The target was an ECF subfamily RNA polymerase sigma-70 factor from Streptomycetaceae.

Target sequence: MNHGLRMQRSRPVGDAGSPAACTVPGRATAHVDDLLVQIAHGSRDALGELYDLLAPLLLELLRSRLPVGADARSALVDGFSRVWRQAPSYEPGPHGLDWVIDRVTGEVTEPER

Starting minibinder: SLRRMLRLAEGRLDKGSPFYRALLELAERPVRSAEEAIAAFAEVYRRFPGTREVRLAELALEVYLRLQQ

Modelled complex:
Amino acid sequence: MNHGLRMQRSRPVGDAGSPAACTVPGRATAHVDDLLVQIAHGSRDALGELYDLLAPLLLELLRSRLPVGADARSALVDGFSRVWRQAPSYEPGPHGLDWVIDRVTGEVTEPER
Amino acid sequence: SLRRMLRLAEGRLDKGSPFYRALLELAERPVRSAEEAIAAFAEVYRRFPGTREVRLAELALEVYLRLQQ
């Protein structure tokens, strides 16, 4: 049923580099990696799909990390603007979800160390 | 808890589907760790087609893990 036809696709990196150990690699995380490649090539449709998949989830993450009363919706929009601008600099790999989360939360929740 | 994980995605799930029922059964299961929760959900996700609904649930698991930190 599922066979090696996918080996013809542009999978630029292997599965190495999942240091968290608790992360569950799966079809959805691979889909995020694929969307980021498309976004890097200027696909607004891919950006929209990424937003539709992640926005409700990342909003919850932002609300848990931002101070009480902070505008989490604006932070989310700003985060996806960064994803759009910085996707061409993203090194393709199996950690696209972590990369997106870092872009959305890293500048608004960066610790002062 | 597993129920918090389900709430992250449930507004976009078909509550009449076999997939949603499988998730509810997992949400009632006691788990001792995030690792047990991950394994339990991974088993359910692999049994179902990779539809948008299943992709949402997989991503909800990943966000749930970050909320635990």
């Amino acid at each position: 049923m599922n066979h090696g036809l996918r080996m013809q696709r542009s999978r630029p990196v292997g599965d190495a580099g999942s240091p968290a150990a608790c992360t569950v690699p799966g079809r959805a995380t691979a889909h995020v990696d694929d969307l980021l490649v498309q976004i890097a090539h200027g696909s607004r449709d891919a950006l929209g799909e990424l937003y539709d998949l992640l926005a409700p989830l990342l909003l919850e993450l932002l609300r848990s990390r931002l101070p009480v009363g902070a505008d989490a919706r604006s932070a989310l929009v700003d985060g996806f603007s960064r994803v759009w601008r910085q996707a061409p600099s993203y090194e393709p790999g199996p950690h696209g979800l972590d990369w997106v989360i870092d872009r959305v939360t890293g500048e608004v929740t960066e610790p002062e160390r | 808890s597993l129920r918090r994980m389900l709430r992250l995605a449930e507004g976009r799930l078909d509550k009449g589907s076999p997939f949603y029922r499988a998730l509810l059964e997992l949400a009632e299961r006691p788990v001792r760790s995030a690792e047990e929760a991950i394994a339990a959900f991974a088993e359910v996700y692999r049994r179902f087609p990779g539809t948008r609904e299943v992709r949402l649930a997989e991503l909800a698991l990943e966000v749930y893990l970050r909320l635990q930190q």

All structures and binding effects described here were computed, and none was tested experimentally.

With Ala60Tyr+Val63Arg in place, the binder was predicted to fall far short of the starting sequence. Both original residues sat on binder helix 4 against target Leu57, and the mutant could not be placed reliably on the target. A bulky ring and a long charged chain probably fitted poorly where small nonpolar groups had been, though their effects were not separated.

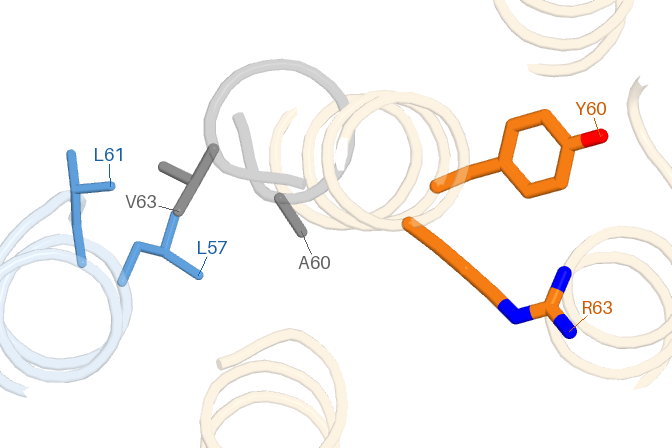
Ala60Tyr+Val63Arg laid onto the earlier pose near target Leu57 and Leu61, with old side chains gray, new ones orange and target residues blue. Dashes in these pictures mark polar contacts in a single prediction; only those that persist from model to model count as bonds in the text.

Computed binding strength for Leu8Arg+Glu62Asp was lower than for the parent sequence, which was still the starting design. Binder Leu8 on helix 1 had rested against target Glu60, and binder Glu62 on helix 4 against target Leu97. No dependable pose emerged. Losing the leucine's nonpolar surface or shortening the glutamate could each have loosened the packing.

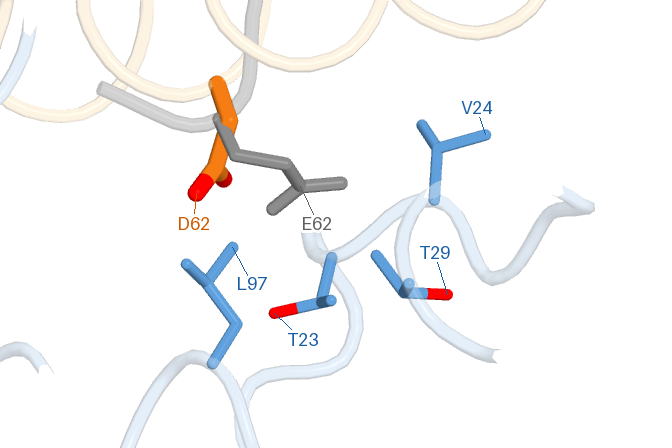
Glu62Asp laid onto the earlier pose, with target Thr23, Val24, Thr29 and Leu97.

With Ile38Leu+Glu58Val, the binder was expected to grip the target less well. Binder Ile38 on helix 3 had no stable target contact, whereas Glu58 on helix 4 lay against target Ala28 and hydrogen-bonded to its backbone. A valine side chain cannot make that bond, so it was the likelier cause, although the mutant's placement was uncertain.

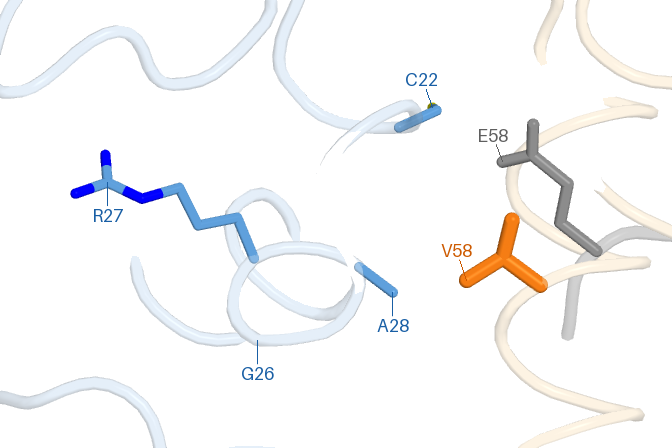
Glu58Val beside target Cys22, Gly26, Arg27 and Ala28.

Leu61Lys was predicted to be unfavorable for binding. The binder's own Leu61, on helix 4, had made no consistent contact with the target, and the mutant had no clear binding mode, so contacts did not explain the loss. A charge in place of a leucine may have disturbed the binder's fold.

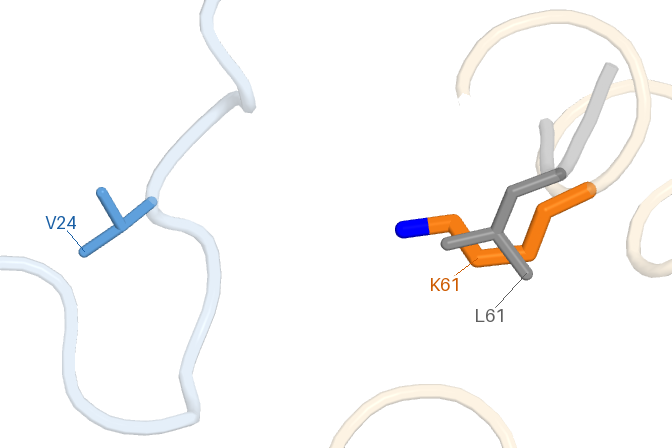
Binder mutation Leu61Lys with target Val24.

When Gly50Asp was introduced, modeled binding improved. The glycine, in the binder loop before helix 4, had only grazed target Arg27, while the aspartate settled against it. Binder Arg55 also gained a hydrogen bond to target His31. An acidic side chain plausibly suited the neighboring arginine, offering both extra surface and an opposite charge. This mutant became the parent sequence.

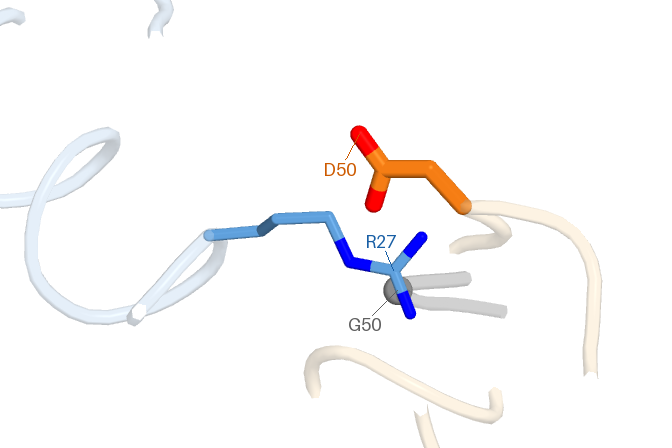
Gly50Asp next to target Arg27.

With Arg12Ala+Glu58Asp in place, the binder appeared in the predictions to underperform the new parent sequence by a wide margin. Arg12, in a binder loop, had hydrogen-bonded to the backbone of target Asp52 and Leu53 and leaned on Pro56. Binder Glu58 had touched target Gly26 and Ala28, bonding to the latter's backbone. The mutant gave no trustworthy pose. Alanine lacks arginine's hydrogen-bonding group and aspartate reaches less far than glutamate, so both attachments may have suffered.

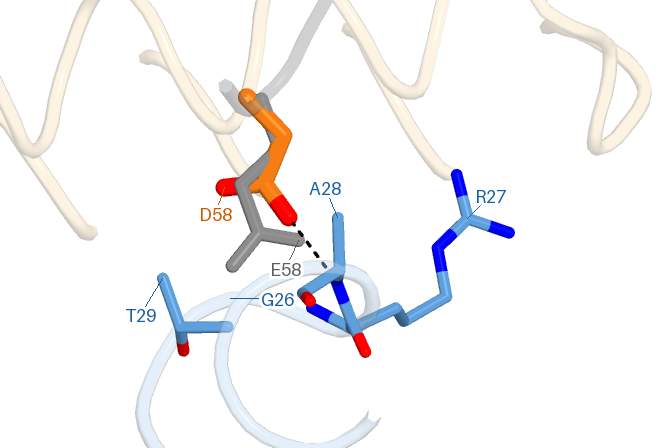
Glu58Asp with target Gly26, Arg27, Ala28 and Thr29.

Predicted binding strength for Leu8Lys was far lower than for the parent sequence. Binder Leu8 had lain against target Glu60, so a salt bridge from lysine might have seemed possible, yet no convincing complex resulted. Together with the earlier arginine mutant, this suggested that the position needed nonpolar packing more than a complementary charge.

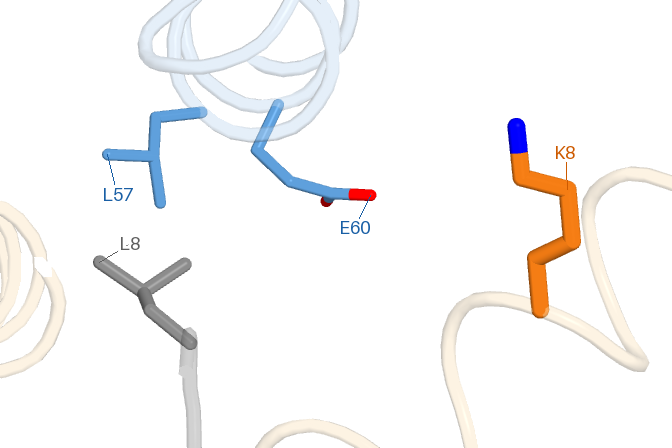
Leu8Lys laid onto the earlier pose near target Leu57 and Glu60.

With Arg12Tyr+Glu35Val, the binder's modeled grip was much worse, and its position on the target was unresolved. Binder Glu35 on helix 3 had no regular target partner, which pointed toward Arg12 without isolating it. Tyrosine could in principle cover target Pro56, but was unlikely to reproduce arginine's hydrogen bonds to the target backbone at Asp52 and Leu53.

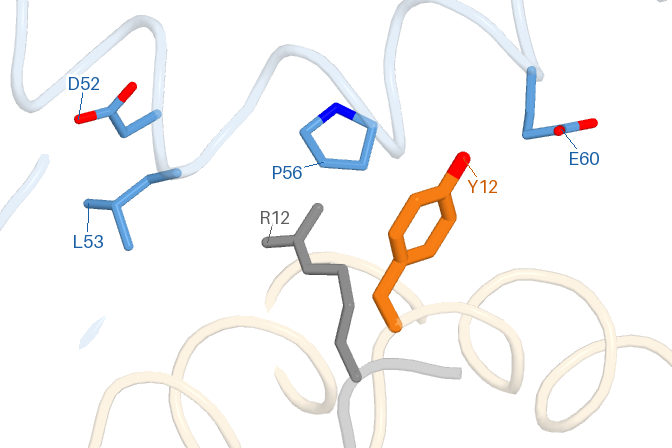
Arg12Tyr with target Asp52, Leu53, Pro56 and Glu60.

Ala60Leu was computed to be strongly unfavorable for binding. The binder alanine had sat against target Leu57, and the leucine version found no reliable fit. Since leucine kept the site nonpolar, size was the probable problem. This agreed with the earlier tyrosine mutant and suggested room for little more than a methyl group.

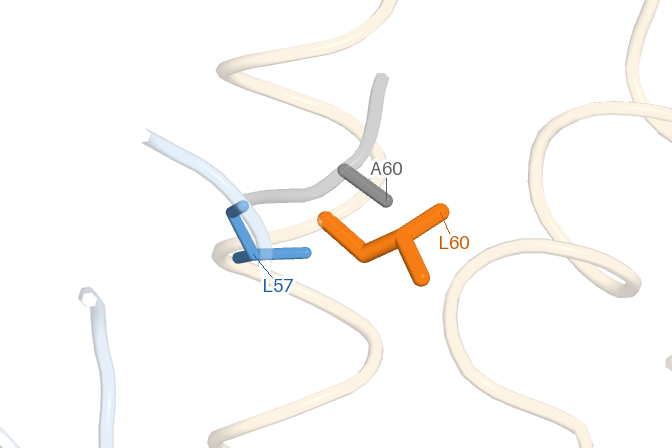
Ala60Leu beside target Leu57.

When Arg12Val+Val63Met was introduced, predicted binding weakened sharply, leaving no well-defined pose. Valine at binder position 12 could not supply the arginine's hydrogen bonds, and methionine at 63 may have crowded target Leu57, where the compact valine had rested. Either mutation could have accounted for the drop.

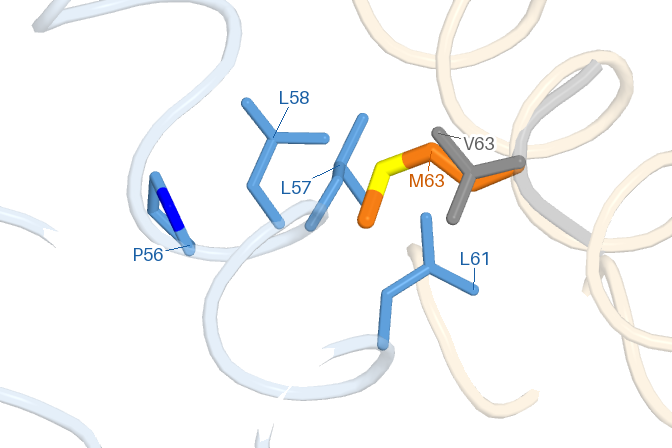
Val63Met laid onto the earlier pose, with target Pro56, Leu57, Leu58 and Leu61.

With Ile38Arg+Tyr45Arg in place, the binder was predicted to outbind the parent sequence. Both positions were on binder helix 3, and residue 38 had no lasting target contact before or after. Tyr45 had formed a backbone hydrogen bond with target Arg27, whereas Arg45 put a positive charge close to that same arginine. Such a pairing would normally repel, so the contacts did not account for the gain. Both mutations were carried forward with Gly50Asp.

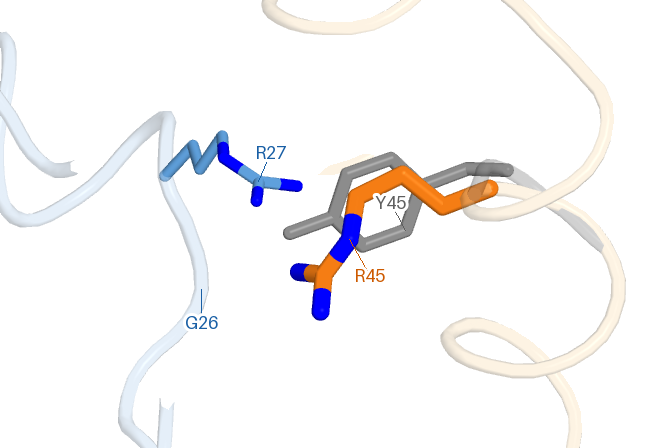
Tyr45Arg near target Gly26 and Arg27, with the old binder laid onto the new pose.

Modeled binding strength for Met5Phe+Ala42Leu+Leu67Met was higher than for the parent sequence. Binder positions 5 on helix 1 and 42 on helix 3 had no persistent target contact in either form. On helix 4, Met67 lay against target Leu61 as the leucine had, and neighboring binder Arg66 gained a backbone hydrogen bond with target Arg65. The flexible methionine may have helped this end of the helix settle, but its contribution was not isolated. All three mutations entered the parent sequence.

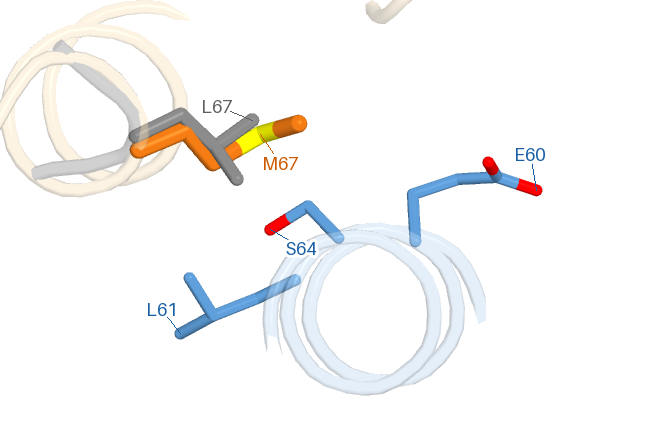
Leu67Met near target Glu60, Leu61 and Ser64, with the old binder laid onto the new pose.

With Val63Ala+Gln68Ala, the binder was expected to hold the target far less tightly, and it could not be positioned with confidence. Binder Val63 had been nestled against target Leu57 and Leu61, while Gln68, near the end of helix 4, had no stable partner. Alanine at 63 probably left that hydrophobic patch underfilled, though the change at 68 could have contributed.

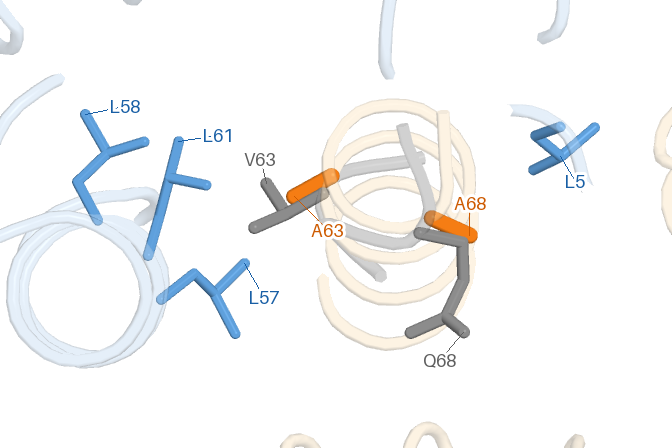
Val63Ala+Gln68Ala laid onto the earlier pose, with target Leu5, Leu57, Leu58 and Leu61.

Gln68Asp was unfavorable for predicted binding. Neither side chain engaged the target consistently, but binder Leu8 lost a contact with target Leu57. The effect therefore looked indirect. Aspartate is a poor helix former, and its negative charge is ill suited to a helix's C-terminal end, so it may have shifted how the binder sat.

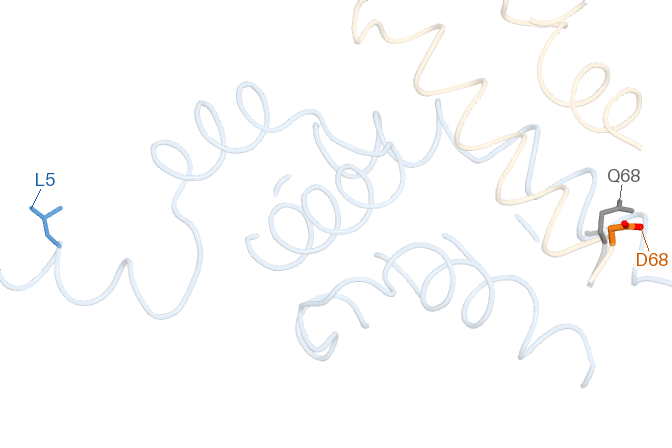
Gln68Asp with target Leu5.

When Leu42Ala was introduced, computed binding improved. This restored the starting residue on binder helix 3. Neither side chain had a stable target contact, so the interface offered no explanation, although alanine may have fitted the binder's fold better. The result suggested that the earlier triple mutant owed its gain to Met5Phe, Leu67Met or both. The Ala42 version became the parent sequence.

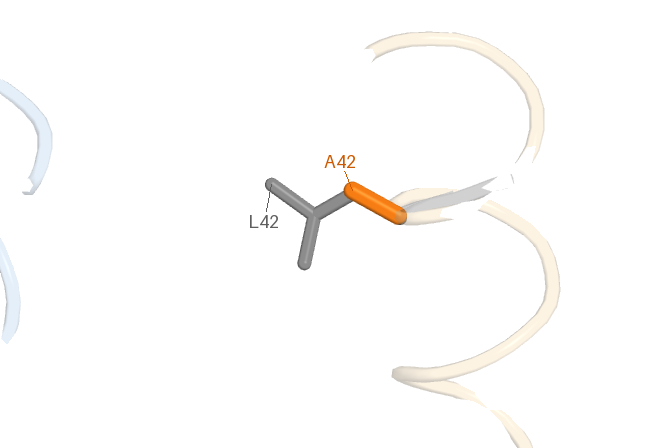
Leu42Ala with the old binder laid onto the new pose and no target residue near enough to draw.

With Met67Gly in place, the binder was predicted to trail the parent sequence badly. The methionine had packed against target Leu61, which glycine hardly reached. Binder Arg66 also lost its salt bridge to target Asp102 and its backbone hydrogen bond with target Arg65. The like-charge approach between those arginines disappeared, and binder Asp50 gained a salt bridge to target Arg27, but these did not compensate. Glycine probably both removed hydrophobic cover and loosened the end of helix 4.

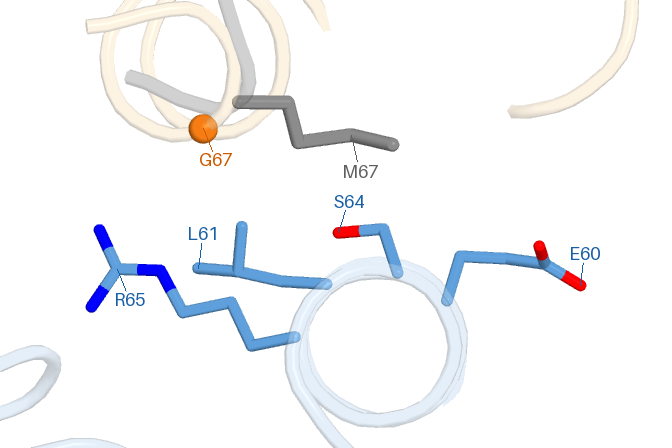
Met67Gly with target Glu60, Leu61, Ser64 and Arg65.

The best design of the series carried Met5Phe+Ile38Arg+Tyr45Arg+Gly50Asp+Leu67Met. It was predicted to bind far better than the start, with a confidently modeled interface.

Its sequence was: SLRRFLRLAEGRLDKGSPFYRALLELAERPVRSAEEARAAFAEVRRRFPDTREVRLAELALEVYLRMQQ

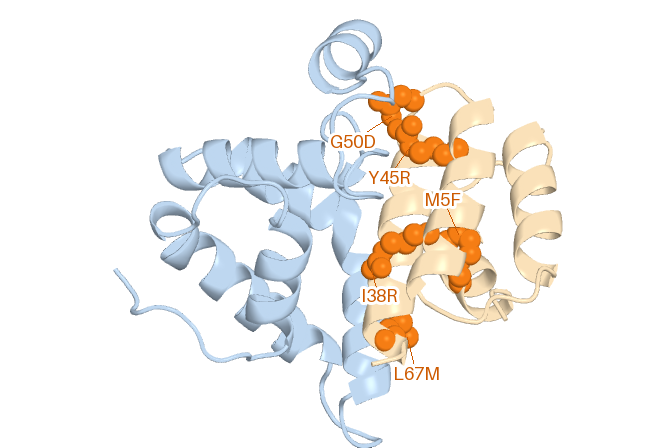
The whole final complex, with the target pale blue, the binder pale orange and side chains that differ from the start as orange spheres.

Overall, the predictions favored a binder that laid a closely fitted nonpolar face of helix 4 along the target's leucines. Binder Leu56 and Leu59 met target Leu53, with Leu59 also reaching Ala28 and Leu54, though neither binder position was varied. Further along, the preferred binder residues were a small alanine at 60 against target Leu57, a compact valine at 63 against target Leu57, Leu58 and Leu61, and a sizable hydrophobic residue such as methionine at 67 against target Leu61.

Around that face, the models favored binder Leu8 against target Leu57 and Glu60, Arg12 bonding to the target backbone at Asp52 and Leu53, and glutamates at 58 and 62 against target Ala28 and Leu97, respectively. Binder Arg66, never mutated, paired with target Asp98 and Asp102. Aspartate was preferred to glycine at binder position 50, although it was not a steady contact in the final model. The evidence for positions 12, 58, 62 and 63 came only from combined mutations and was less certain.

The predictions argued most clearly against a positive charge at binder position 8, bulk at 60 and glycine at 67. They also disfavored lysine at 61, aspartate at 68 and leucine at 42, so even binder positions without a steady target contact could not be changed freely.